Scientist: This site, on a VapC family toxin from Chromatiaceae, mixes aromatic side chains with charges of both signs on a mostly helical surface. How can an antibody Fv suit them all?

Target: MSLLDSSGWIEYFAEGPNAERFAPVVDDTSSLLVPTIVLHEVYRWADREGGESAASRSMATMQTGIVIDLDSDLAIASARAARNHRLPTADSIVYASAQSRGAIVWTQDEDFRDLPGVRYFPKVKVKRGA

Starting Fv: VH: EVQLVESGGGLVQPGGSLRLSCAASGFTISNAVMHWVRQAPGKGLEWIGEIAPSLGTTNVHEKFKDRFTISVDKAKNSAYLQMNSLRAEDTAVYYCTRENLGFLRPNGLDVWGQGTLVTVSS VL: DIQLTQSPSSLSASVGDRVTITCRASESIKFFGKHRYQWYQQKPGKAPKLLIYAISRLQSGVPSRFSGSGSGTDFTLTISSLQPEDFATYYCQQIGEVITFGQGTKLEIK

This is the structural model for those sequences.
Amino acid sequence: MSLLDSSGWIEYFAEGPNAERFAPVVDDTSSLLVPTIVLHEVYRWADREGGESAASRSMATMQTGIVIDLDSDLAIASARAARNHRLPTADSIVYASAQSRGAIVWTQDEDFRDLPGVRYFPKVKVKRGA
Amino acid sequence: EVQLVESGGGLVQPGGSLRLSCAASGFTISNAVMHWVRQAPGKGLEWIGEIAPSLGTTNVHEKFKDRFTISVDKAKNSAYLQMNSLRAEDTAVYYCTRENLGFLRPNGLDVWGQGTLVTVSS
Amino acid sequence: DIQLTQSPSSLSASVGDRVTITCRASESIKFFGKHRYQWYQQKPGKAPKLLIYAISRLQSGVPSRFSGSGSGTDFTLTISSLQPEDFATYYCQQIGEVITFGQGTKLEIK
Repeated sequence: MSLLDSSGWIEYFAEGPNAERFAPVVDDTSSLLVPTIVLHEVYRWADREGGESAASRSMATMQTGIVIDLDSDLAIASARAARNHRLPTADSIVYASAQSRGAIVWTQDEDFRDLPGVRYFPKVKVKRGA
Repeated sequence: EVQLVESGGGLVQPGGSLRLSCAASGFTISNAVMHWVRQAPGKGLEWIGEIAPSLGTTNVHEKFKDRFTISVDKAKNSAYLQMNSLRAEDTAVYYCTRENLGFLRPNGLDVWGQGTLVTVSS
Repeated sequence: DIQLTQSPSSLSASVGDRVTITCRASESIKFFGKHRYQWYQQKPGKAPKLLIYAISRLQSGVPSRFSGSGSGTDFTLTISSLQPEDFATYYCQQIGEVITFGQGTKLEIK
């Protein structure tokens, strides 16, 4: 089981330098967890970048995975994760979601870099004019 | 093997209605965004709108929103264009076309039907 | 809506010629963080055929004599050595909140 966070999804859609690292995760839809907070964050990014058309495409792609709602148990677990790992709210929901299903978090977000059950890929800077 | 086939075109009077069908084979339309594009005789390509079948969301160009509706039937693997209040300037060949949502596939209309002619005339 | 203006509107050329068709957008548009422009070929009585996507990527089955380039608001389609089957009308297209096509460039035999 894998969980791609918003930073990973954005890299995938934008075809950034690490997109090919995330592509196998996205392709294995039966093993891909998609928390609703990640849908929210990617929707906002896609809407900024290309409006409803871009947002609609990103949502259609992401929802081929296993969508996980934020229920009471997960909300409470995420609050504990935030305290225990000093995570921002959205990141704590992502991490708790992954732990609830035994999933590995795939991410470019350094807030996760030292946590167990994470595959961290630092963002690669793209030179201007490349 | 991948095919789109439009049907339902024909002669219709001004003010009339017509429903076009687009049958897909060789792929599942829920894995794509389906588009309608028209071409008036001797003119260029004009985008009408799109539907994401997995979500049921549509995006119809403002020019057509009041008269044209896009829908899908996932069980029949088909998309539809409902056209109402037709005018002479709606005379065109109507194409359905596919945008694939597959891995690292940027937006492009990679499969087109052969088109169906709609003629709006008294 | 974004306007795409193609240049030239028509062009006469001979087999073996190198031709360049230009598409200019009325403003710089990114879709998923990148400029995403496509090129299509259309022959009389036929549906359009995708040639180039994402500015410069060649669609499967398209001959390597076709290439795309550009940035910002200016994009080009180049055919390095015209073949008899390349005489057609060419359209550029962009993705944004709406999809827009250029007005077309008719490429005719000289």

Colleague: All structures and effects here are computed predictions, not measurements. Numbering is sequential along each chain. HC and LC mark the binder's heavy and light chains; unmarked residues are the target's.

Scientist: What does HC p.Pro106Arg do in CDR-H3?

Colleague: Predicted affinity rises. The proline has no steady contact, whereas arginine forms a salt bridge with Glu15 and hydrogen bonds to the Tyr12 and Phe13 backbone. Its long, positive side chain seems suited to these oxygens. This becomes the parent sequence.

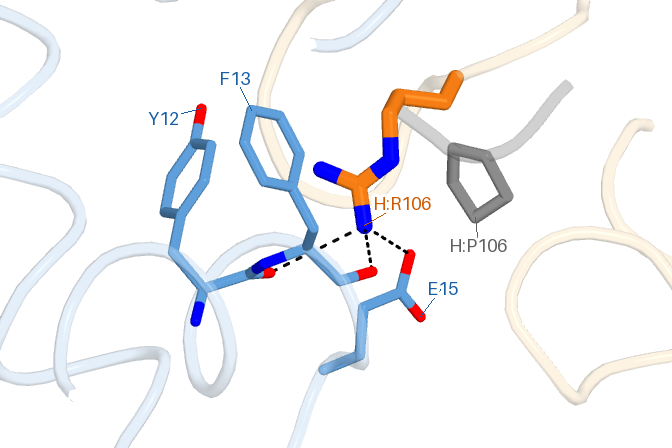
HC p.Pro106Arg near Tyr12, Phe13 and Glu15, with the old side chain gray, the new orange and the target blue. In every panel, a dashed line is a polar contact in that particular model; the discussion ignores those that don't recur across predictions.

Scientist: What about HC p.Glu50Tyr in CDR-H2, HC p.Glu99Leu in CDR-H3 and LC p.Arg57Lys in CDR-L2?

Colleague: Predicted binding is far weaker, with no reliable pose. In the parent sequence, both glutamates pair with the target's Arg57, and LC Arg57 with Glu15. Removing both acids together may be the cost.

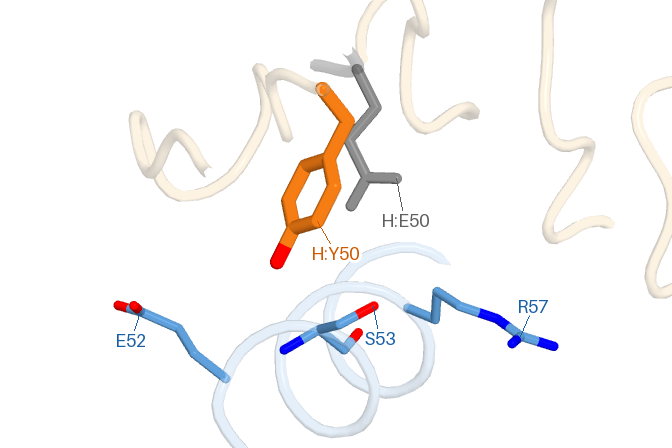
HC p.Glu50Tyr beside Glu52, Ser53 and Arg57.

Scientist: And HC p.Leu104Ile in CDR-H3 with LC p.Phe32Tyr in CDR-L1?

Colleague: The pair is predicted to be helpful, and both carry forward. The tyrosine keeps the ring's packing against Phe13, Trp45 and Ala54, adding hydrogen bonds to Ser58 and the Glu49 and Ala54 backbone. HC Ile104 loses leucine's Glu15 contact. The hydroxyl plausibly helps, though it isn't tested alone.

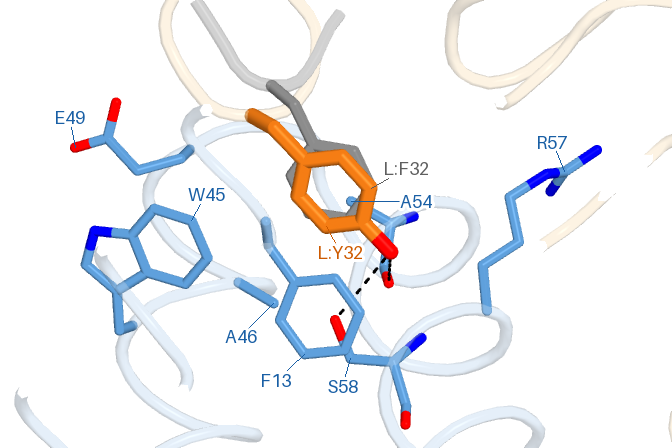
LC p.Phe32Tyr among Phe13, Trp45, Ala54 and Ser58.

Scientist: Suppose HC p.Ser54Glu and p.Leu101His join LC p.Phe31Val and p.Tyr32Thr?

Colleague: That variant is expected to be a much weaker binder, and cannot be placed confidently. HC Ser54 only grazes Ala60, but HC Leu101 and LC Phe31 rest against Arg57. Shrinking both CDR-L1 rings probably sacrifices considerable packing.

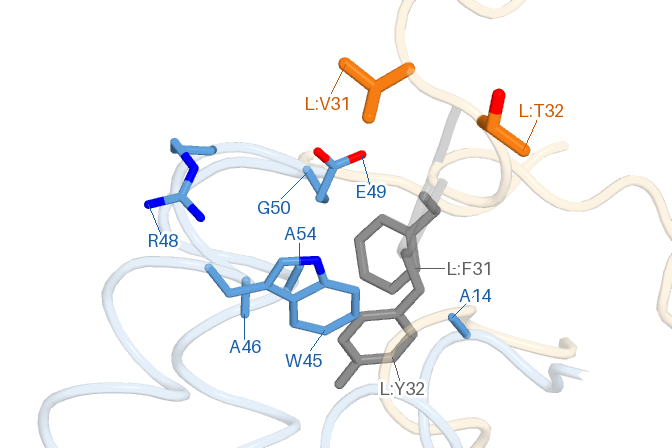
LC p.Tyr32Thr and p.Phe31Val overlaid on the parent pose near Trp45, Glu49 and Ala54.

Scientist: How do HC p.Leu55Pro and p.Phe103Leu fare with LC p.Tyr32Arg and p.Ile95Thr?

Colleague: They are predicted to diminish binding sharply, leaving the pose uncertain. All four originals make contacts: HC Leu55 with Ser56 and Met59, HC Phe103 with Tyr12, and LC Ile95 with Arg57. Putting a charge in LC Tyr32's aromatic niche is one suspect.

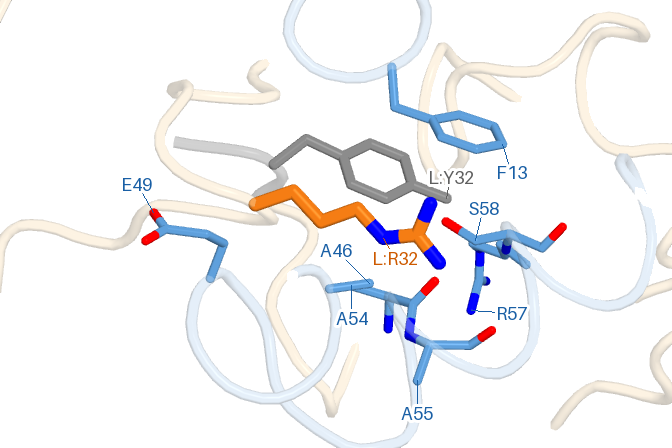
LC p.Tyr32Arg overlaid on the parent pose near Phe13, Ala54 and Ser58.

Scientist: What follows from HC p.Leu101Glu with LC p.Lys34His?

Colleague: Predicted affinity falls steeply, and the pose shifts. Where CDR-H3's leucine lay against Arg57, the glutamate ends up near Glu15, suggesting repulsion. In CDR-L1, histidine keeps lysine's backbone bond to Ala14 but loses the one to Glu15.

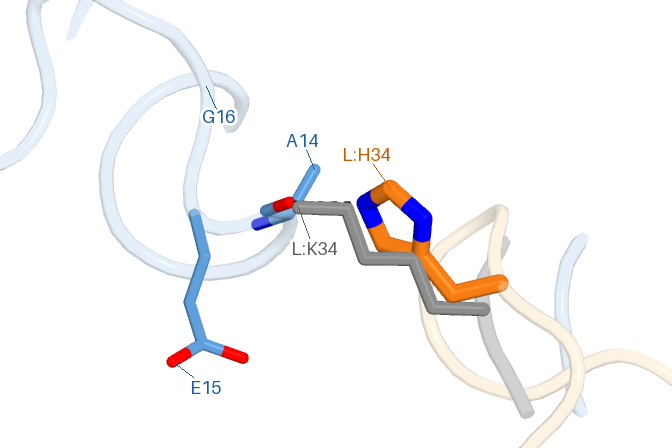
LC p.Lys34His beside Ala14, Glu15 and Gly16.

Scientist: Take HC p.Ala52Ile and p.Phe103Gly with LC p.Glu97Gln.

Colleague: Predicted binding is stronger, so all three enter the parent sequence. Isoleucine reaches Ser56 and Arg57 from CDR-H2, which alanine doesn't. Glycine gives up the ring's packing but retains the backbone bond to Tyr12. In CDR-L3, glutamine adds a backbone bond to Ser53 and removes a negative charge near Glu52. Any might contribute, offsetting HC Arg106's lost salt bridge.

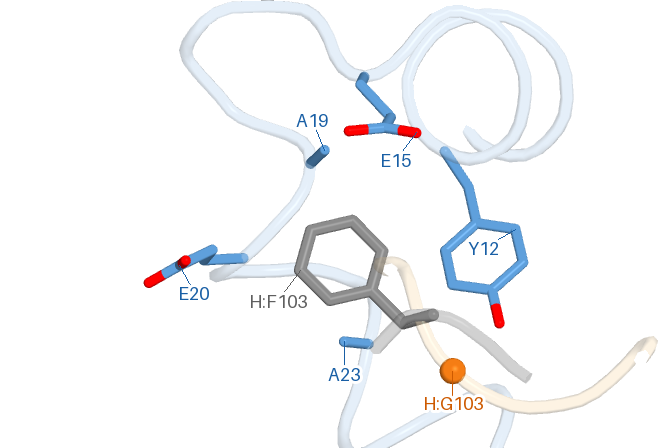
HC p.Phe103Gly near Tyr12, Ala19, Glu20 and Ala23.

Scientist: And HC p.Arg105Pro alone?

Colleague: It is predicted to be harmless, with no real gain. Neither residue at this CDR-H3 position holds a steady contact, so the parent sequence stays.

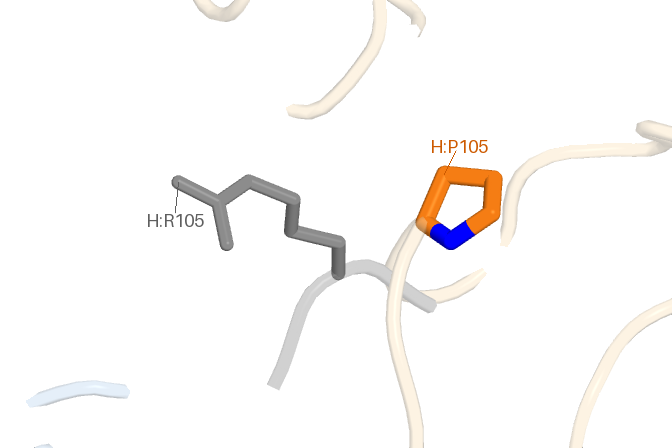
HC p.Arg105Pro, with no target residue close enough to draw.

Scientist: What if HC p.Arg105Pro accompanies HC p.Thr28Ser, HC p.Asn107Leu and LC p.Ile55Ala?

Colleague: This set is predicted to boost binding and is kept. The proline now meets Phe13, and HC Ile104 gains a backbone bond to Tyr12. HC position 107 still just brushes Arg57, and the other two sites remain out of steady contact. CDR-H3 may settle differently, but the contacts don't reveal which edit matters.

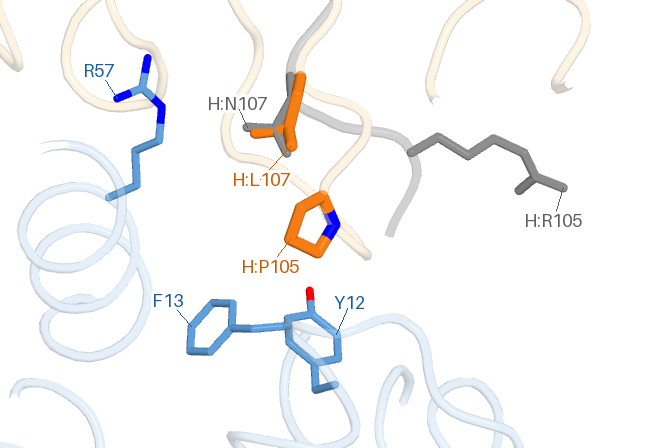
HC p.Arg105Pro and p.Asn107Leu near Tyr12, Phe13 and Arg57, with the old binder overlaid on the new pose.

Scientist: Consider HC p.Glu50Leu and p.Pro105Ala with LC p.Phe31Pro and p.Gly96Ala.

Colleague: These are predicted to be very harmful, and no dependable pose emerges. In order, the originals supply a salt bridge to Arg57, packing against Phe13, packing along Gly50 to Arg57, and a backbone bond to Ser53. The blame can't be apportioned.

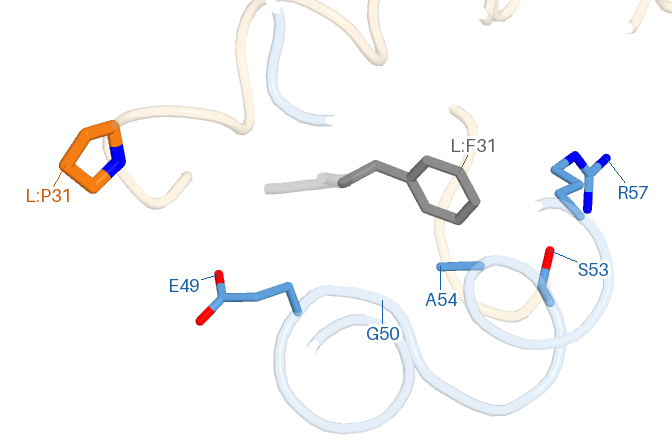
LC p.Phe31Pro overlaid on the parent pose near Gly50, Ser53, Ala54 and Arg57.

Scientist: How about HC p.Glu50Tyr by itself?

Colleague: Predicted affinity is about unchanged, and the edit isn't adopted. Tyrosine only skims Ser53 and Arg57, so the lost salt bridge looks dispensable, perhaps because HC Glu99 remains.

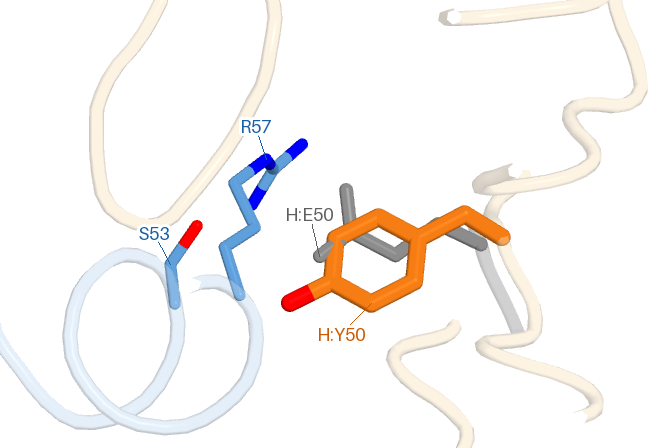
HC p.Glu50Tyr beside Ser53 and Arg57.

Scientist: And HC p.His35Gly in CDR-H1 with LC p.Phe31Tyr and p.Tyr32Lys?

Colleague: Expect a far weaker binder, without a trustworthy pose. The histidine hardly reaches Arg57, while both LC rings lie against Ala54. Lysine probably can't replace the ring beside Phe13 and Trp45, although the other edits may also hurt.

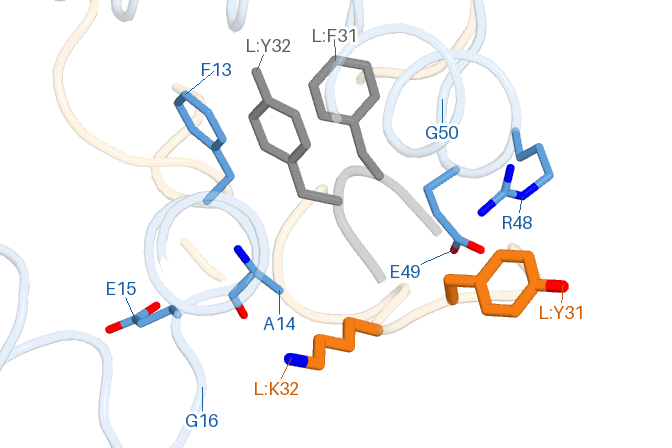
LC p.Tyr32Lys and p.Phe31Tyr overlaid on the parent pose near Phe13, Glu15 and Glu49.

Scientist: What happens with HC p.Ile52Ala, p.Gly103Phe and p.Ile104Gly plus LC p.Tyr32Phe?

Colleague: Predicted binding drops greatly. Alanine loses Ser56 and Arg57. Glycine forfeits the packing HC Ile104 now makes with Tyr12, Glu15, Ala19, Glu20 and Ala23, and the restored HC Phe103 lies against Asp27 instead. LC Phe32 still packs but lacks tyrosine's hydrogen bonds. These losses probably add up.

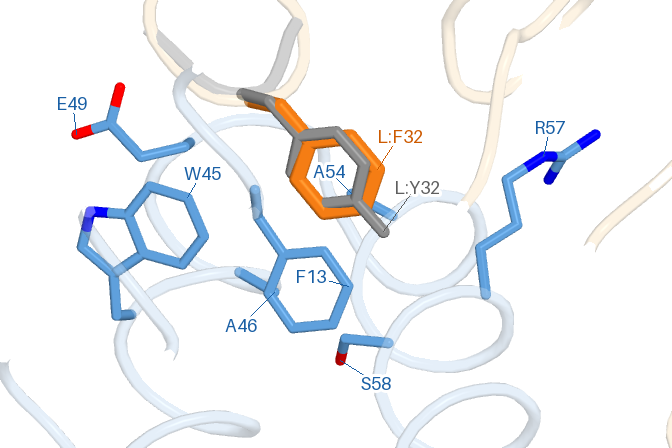
LC p.Tyr32Phe among Phe13, Trp45, Ala54 and Ser58.

Scientist: And HC p.Leu55Tyr with LC p.Phe31Leu, p.Arg36Gln and p.Ile95Leu?

Colleague: Predicted binding is weaker. HC Tyr55 adds Met59 and LC Leu95 packs against Arg57, but LC Leu31 loses Ser53 and Arg57. In CDR-L1, neutral glutamine drops arginine's Glu15 salt bridge and its backbone bonds to Phe13 and Ala14. CDR-H3 also loses bonds to Tyr12. The added packing apparently can't compensate.

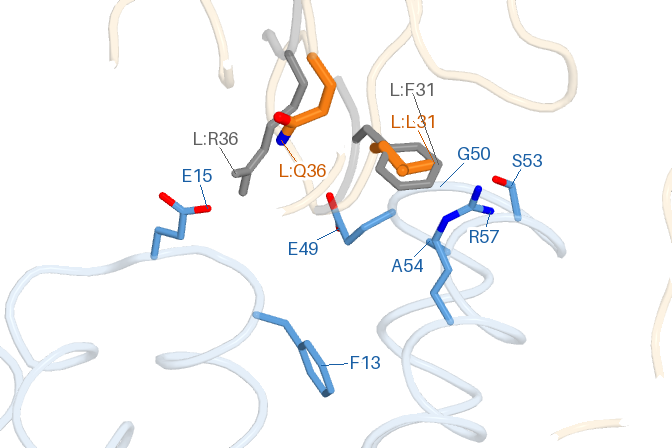
LC p.Phe31Leu and p.Arg36Gln near Phe13, Glu15, Ser53 and Arg57.

Scientist: Which design is best overall?

Colleague: The variant that adds HC p.Thr28Ser, p.Arg105Pro and p.Asn107Leu and LC p.Ile55Ala to the earlier retained edits. Its predicted binding is far stronger than the start's, with a confidently modelled interface.

Final Fv: VH: EVQLVESGGGLVQPGGSLRLSCAASGFSISNAVMHWVRQAPGKGLEWIGEIIPSLGTTNVHEKFKDRFTISVDKAKNSAYLQMNSLRAEDTAVYYCTRENLGGIPRLGLDVWGQGTLVTVSS VL: DIQLTQSPSSLSASVGDRVTITCRASESIKFYGKHRYQWYQQKPGKAPKLLIYAASRLQSGVPSRFSGSGSGTDFTLTISSLQPEDFATYYCQQIGQVITFGQGTKLEIK

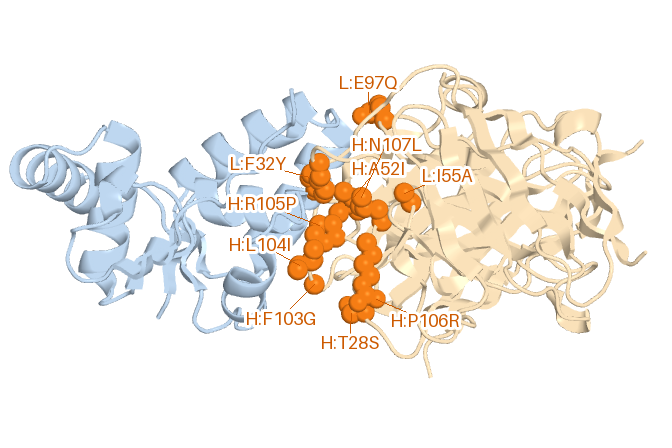
The final complex, with the target pale blue, the binder pale orange and changed side chains as orange spheres.

Scientist: So what does this target want?

Colleague: The predictions favor aromatic rings at LC 31 and 32, especially a tyrosine at 32 that packs against Phe13 and Trp45 and bonds to Ser58. Around the target's Arg57, they favor nonpolar HC Ile52 and Leu101 alongside acidic HC Glu99, while HC Glu50 is replaceable by tyrosine. Near Glu15, they favor positive LC Lys34, Arg36 and Arg57. HC Gly103, Ile104 and Pro105 fit against Tyr12 and Phe13, and neutral LC Gln97 suits Glu52.

They disfavor small or charged residues at LC 32, an acid at HC 101, stripping HC 104's side chain, and removing both acids beside Arg57. Most of these lessons come from combined edits, so each position's share remains an inference.